Shaping a nanobody against a bacterial GOLD domain-containing protein

The target was a bacterial GOLD domain-containing protein. Its site spanned several strands and adjoining loops, rich in acidic side chains. All structures and binding outcomes here were predicted from modeled complexes, not measured.

Target sequence: MRKTVLLSLLMVFCSFEEGVEIVSLEHSDSCVVDVFKNSAKVDINVGPGVIHVIHHNAYLNCCLDDITLDIKMIGNIIEVYENEIVDEPCRCTCPFRVAFTIKVPSRGFYIMRIYTEGKLVYENGIFVP

Starting nanobody: DVQLVESGGGVVQPGGSLRLSCVASGYISSFAVMGWYRQAPGKEREKVAHITSNGIIVYADSAKGRFTISRDESKNTVYLQMNSLRPEDTAAYYCRAILYATRDKYWGQGTLVTVSS

Computed backbone of the complex, before any changes:
Amino acid sequence: MRKTVLLSLLMVFCSFEEGVEIVSLEHSDSCVVDVFKNSAKVDINVGPGVIHVIHHNAYLNCCLDDITLDIKMIGNIIEVYENEIVDEPCRCTCPFRVAFTIKVPSRGFYIMRIYTEGKLVYENGIFVP
Amino acid sequence: DVQLVESGGGVVQPGGSLRLSCVASGYISSFAVMGWYRQAPGKEREKVAHITSNGIIVYADSAKGRFTISRDESKNTVYLQMNSLRPEDTAAYYCRAILYATRDKYWGQGTLVTVSS
């Protein structure tokens, strides 16, 4: 009984060492106009422990139903993977607006990489206060 | 493991109505897409309708105005209300689902709808 309680406390302490977390995700329902053409347009705003990201021109299947984000952190590198969910794919791709917010474990310098369907489309350094 | 079980098929006269149900079980996470496909004898399987977790609905042209898809998340169930049925709606109707977390895709076993006199 007491040993089981101690194990539970250790599990709680280990969970406090978790890295990054996505706390919100929104995306456009249809194709947007892409005035930037073949260059990724990403706007980033930071706040205490958070990174707000708008990817204006994520190229995904025209018949997009939803988007999932996978996120991982290796050292100070944040990798965000934008993955499409498509029930019945179309023969085209088009730009979608994808907006998300990331919670980071500490202030400091990070390198963010954004992958759209496995292709690296954006990389930049970000200081989080 | 995820299982999709359809019900509500049967034989109906032209102009009649049927409601199909698909109950999902064994799922670990939410579904991003739930919907219905059909396959008539000698034809390819085609979409009828689907509904996303955000409530966005897509209908095939053949279903618009006659069929209504709806979802009850508390019962893990998706419905297809089919009104003004025509002989060309005769087909096996299959439930379709896509898990959000894994993006894995599933099919049900099918339920037969026959529209004839």

Numbering runs sequentially along each chain, without an antibody scheme. Initially, the binder's Tyr37, Lys47, His50 and Arg96 surrounded target Asp87, while Ala32, Ile98 and Arg103 lay against target Ile85. Each variant was built on, and compared with, the best design so far, called the template.

The sequence containing Tyr100Arg and Lys105Arg, both in CDR3, was predicted to bind more tightly. Tyr100 had rested against target Asp66 and Thr68 and hydrogen-bonded to the Ile67 backbone. Arginine kept that bond and added a salt bridge to Asp66. Arg105 retained lysine's bond to the target's Val86 backbone and also reached that of Asp87. Arginine's positive charge and multiple hydrogen-bond donors plausibly suited this acidic surface, though neither mutation was tested alone. Both entered the template.

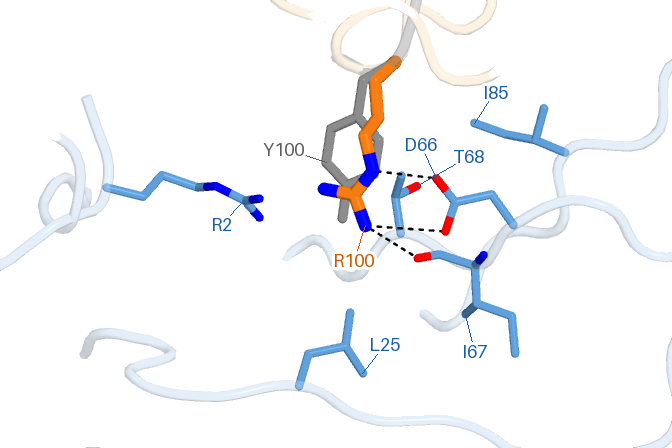
Tyr100Arg near target Asp66, Ile67 and Thr68, with the old side chain gray, the new one orange and target residues blue. These views use one predicted model apiece and draw its polar contacts as dashes; the description keeps to bonds found in a majority of the models.

Carrying Val33Ala in CDR1, the binder formed a far weaker predicted interaction than the template. Valine had sat against target Asp65 and Asp87, whereas the alanine variant could not be placed reliably on the target. A lone methyl group was probably too small to fill this space.

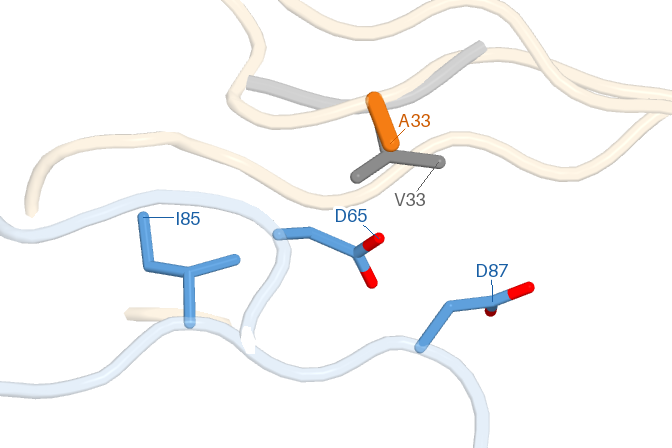
Val33Ala overlaid on the earlier design's pose, with target Asp65, Ile85 and Asp87.

The computed reading of Arg103Phe in CDR3 was a large loss in affinity. Arginine had hydrogen-bonded to target Thr68, formed a salt bridge with Asp70 and lain along Asn83 and Ile85. Phenylalanine only grazed Asn83, Glu84 and Ile85, and the binder settled differently. An uncharged ring apparently could not replace a long chain with a polar tip.

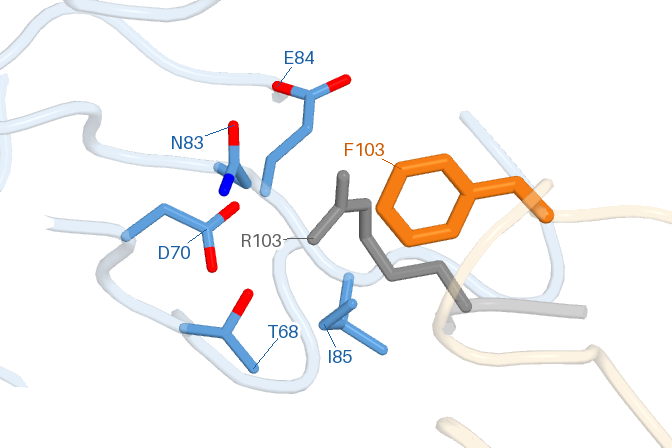
Arg103Phe with target Thr68, Asp70, Asn83, Glu84 and Ile85.

For predicted binding, Asn54Arg in CDR2 was beneficial. Asparagine had scarcely reached target Asp29, but arginine formed a salt bridge with it and hydrogen-bonded to the His27 backbone. Added length and charge probably brought this part of the site within reach. The mutation was carried forward.

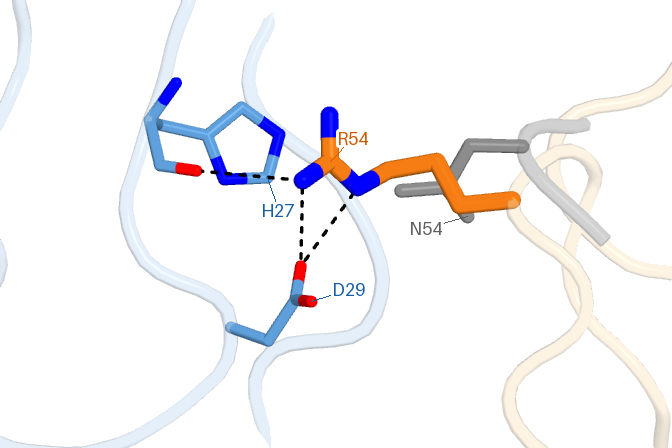
Asn54Arg beside target His27 and Asp29.

Given Arg54Ala and Arg100Lys together, the binder was expected to bind worse. Ala54 lost the links to target His27 and Asp29 and found no lasting replacement. Lys100 kept the salt bridge to target Asp66 but lost the bond to the Ile67 backbone. Either loss could have mattered.

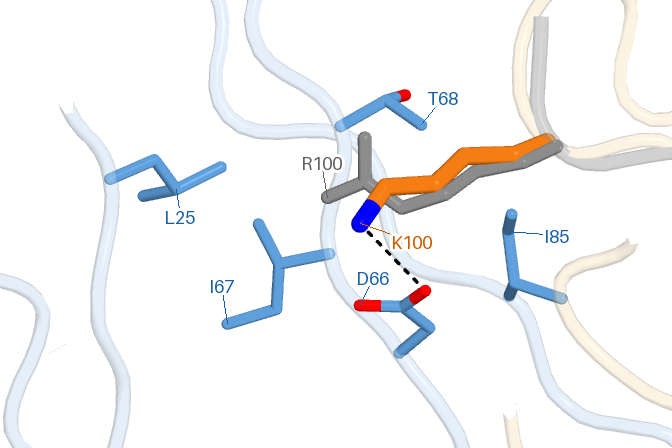
Arg100Lys with target Leu25, Asp66, Ile67, Thr68 and Ile85.

Variant Ile98Phe, in CDR3, showed a loss in computed affinity. Isoleucine had touched target Ile85 and Asp87, while phenylalanine touched only Ile85. The binder moved, and its Ala32, Val33 and Tyr37 lost packing contacts, suggesting that the ring was too bulky here.

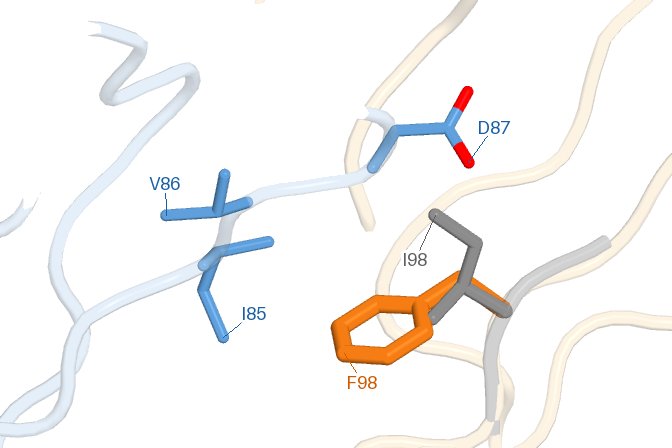
Ile98Phe near target Ile85, Val86 and Asp87, with the old binder overlaid on the new pose.

The sequence containing Ala32Gly in CDR1 and Arg96Asn in CDR3 bound with roughly unchanged tightness in the model. Gly32 kept little of alanine's contact with target Asp66 and Ile85, and Asn96 lost the salt bridge to target Asp87. New hydrogen bonds, from binder Ser53 to target Asp66 and binder Arg103 to the target's Glu84 backbone, may have compensated. The template stayed as it was.

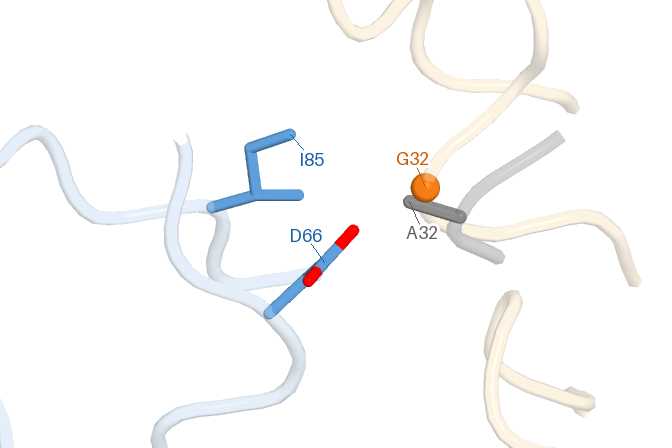
Ala32Gly beside target Asp66 and Ile85.

Carrying Ile56Val in CDR2, the binder formed a predicted interaction that about matched the template's. Isoleucine had leaned on target Asp29, which the shorter valine only brushed. This contact between a hydrocarbon and an acid seemed to contribute little. Isoleucine was retained.

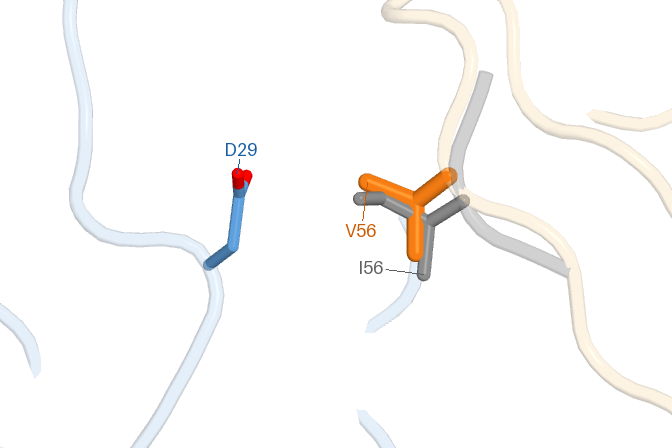
Ile56Val beside target Asp29.

The prediction for Arg54Thr was a loss in affinity. Threonine gave up the bond to the target's His27 backbone and the salt bridge to Asp29, which it hardly reached. Like the original asparagine, it was polar but presumably lacked the necessary length and charge.

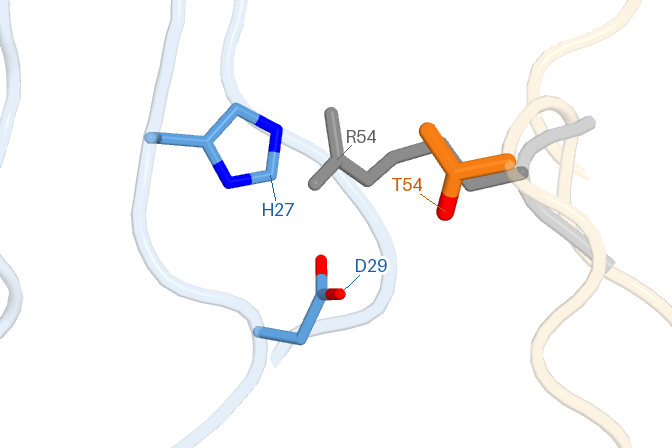
Arg54Thr with target His27 and Asp29.

For modeled binding, Val33Leu was beneficial. Leucine preserved valine's contacts with target Asp65 and Asp87 and extended to Ile85, probably filling the space better through a nonpolar partner. Binder Tyr37 and Thr52 gained hydrogen bonds to target Glu88 and Asp66, respectively, although binder His50 lost its bond to Asp87. This became the template, and in its model binder Arg54 paired with target Asp66, and binder Arg103 with target Glu117.

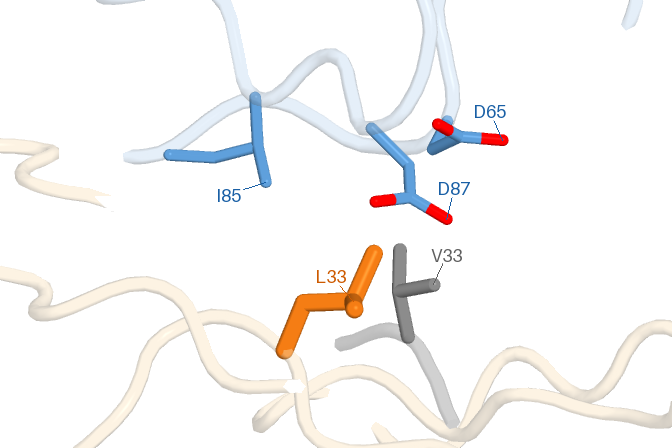
Val33Leu among target Asp65, Ile85 and Asp87.

With Arg54Lys, the binder was expected to bind worse. Arginine had lain against target Leu25, hydrogen-bonded to its backbone and to His27, and formed a salt bridge with Asp66. Lysine kept the bridge and found the target's Ile67 backbone, but let go of Leu25 and His27. Charge alone thus seemed insufficient, with arginine's broad guanidinium group better able to span these partners.

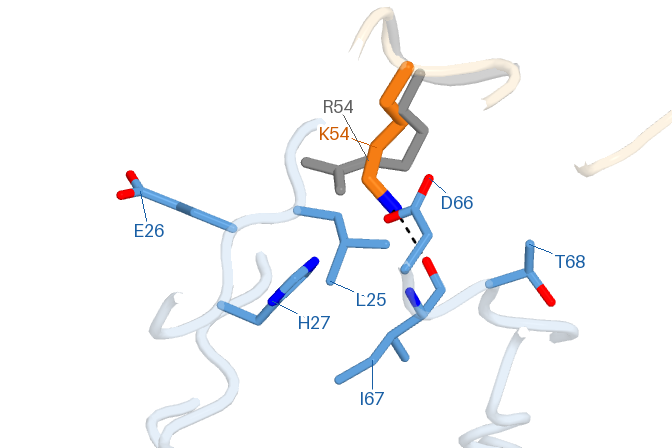
Arg54Lys with target Leu25, His27, Asp66 and Ile67.

Variant Leu33Ile showed a large loss in computed affinity. Isoleucine still met target Ile85 and Asp87 but no longer Asp65. Binder His50 also lost its bond to Asp65, and binder Arg103 left target Glu84 and Ile85. Because these side chains are isomers, shape was the likely cause. Branching near the backbone cannot fully explain so large a drop, however, since valine shares that feature and had reached Asp65.

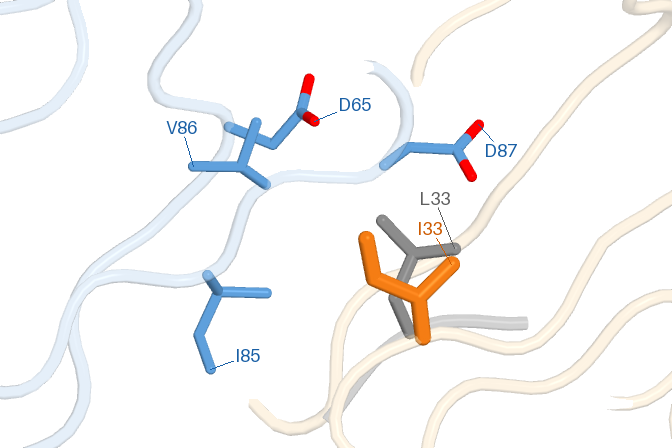
Leu33Ile with target Asp65, Ile85, Val86 and Asp87.

The sequence containing Leu33Tyr and Arg96Lys was predicted to bind more loosely. Tyr33 gained a hydrogen bond to target Asp87 but gave up Ile85, and binder Tyr37 lost contacts with target Asp87 and Glu88. Lys96 kept the salt bridge to Asp87 without arginine's bond to its backbone. The new ring may have crowded its neighbors, though this pair alone could not establish that.

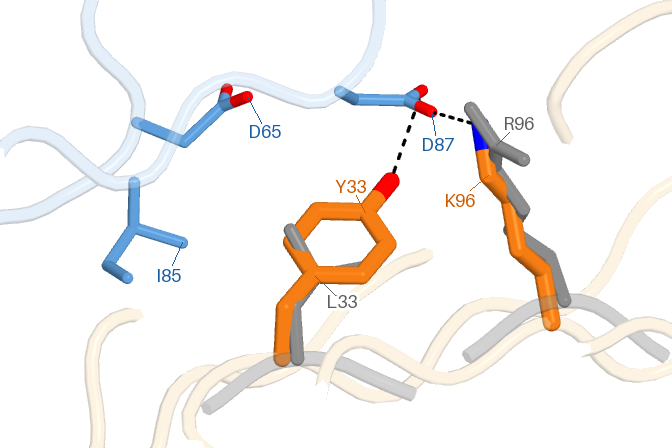
Leu33Tyr and Arg96Lys near target Asp65, Ile85 and Asp87.

Carrying Arg96Lys alone, the binder formed a predicted interaction about as strong as the template's. Here lysine reproduced both the salt bridge and the backbone hydrogen bond to target Asp87, so either basic residue seemed adequate. This pointed to Tyr33, alone or in combination, as the source of the preceding loss. The template kept Arg96.

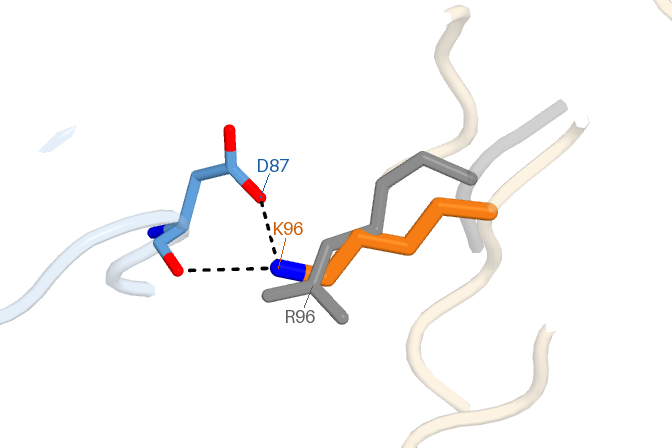
Arg96Lys beside target Asp87.

The computed reading of Ile98Leu with Arg103Gly was a loss in affinity. Leu98 gave up isoleucine's contact with target Asp87 and only skimmed Ile85 and Val86. Gly103 lost the bond to the target's Glu84 backbone, the contact with Ile85 and the salt bridge to Glu117. Losing arginine was a plausible cause, given the earlier phenylalanine result, but the two mutations were not separated.

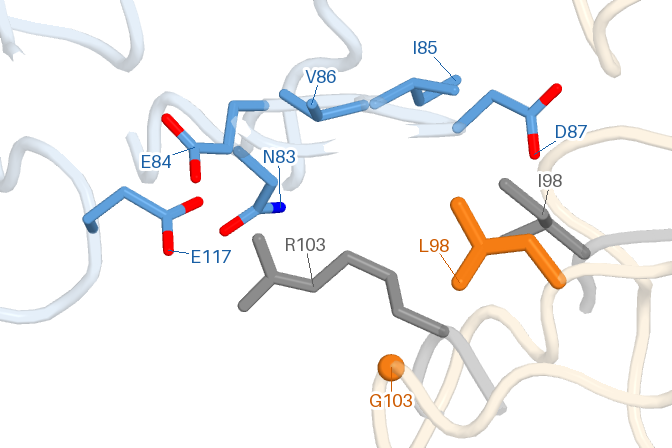
Arg103Gly and Ile98Leu near target Glu84, Ile85, Val86, Asp87 and Glu117.

The best design overall combined Val33Leu, Asn54Arg, Tyr100Arg and Lys105Arg. It was predicted to bind far better than the starting nanobody, with a confidently modeled interface.

Final sequence: DVQLVESGGGVVQPGGSLRLSCVASGYISSFALMGWYRQAPGKEREKVAHITSRGIIVYADSAKGRFTISRDESKNTVYLQMNSLRPEDTAAYYCRAILRATRDRYWGQGTLVTVSS

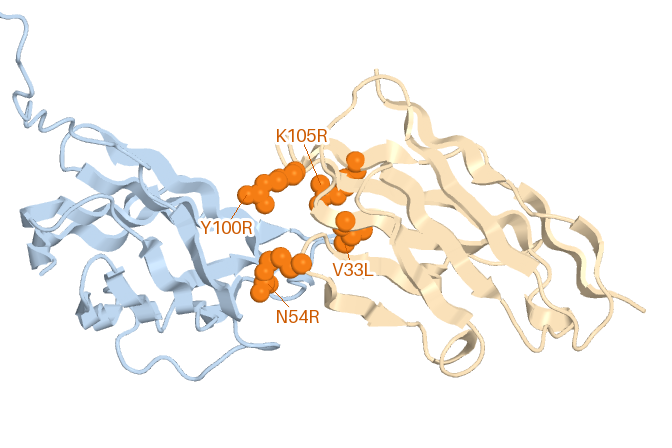
The final complex, with the target pale blue, the binder pale orange and side chains that differ from the start as orange spheres.

Taken together, the predictions favored long, positively charged side chains around closely fitted aliphatic ones. Arginine was preferred at binder position 54, reaching target Leu25, His27 and Asp66, and at 103, reaching target Glu84, Ile85 and Glu117. The arginines at 100 and 105 helped as a pair, ending up at target Asp70 and the Val86 backbone, respectively. Leucine fitted best at binder position 33, between target Asp65, Ile85 and Asp87, and isoleucine at 98. Binder Tyr37, Lys47 and His50 supplied further polar contacts to target Asp87 or Asp65 but were never varied, while positions 32, 56 and 96 tolerated the smaller residues tried. The predictions argued against alanine, isoleucine and probably tyrosine at 33, aromatic rings at 98 or 103, and short side chains or even lysine at 54.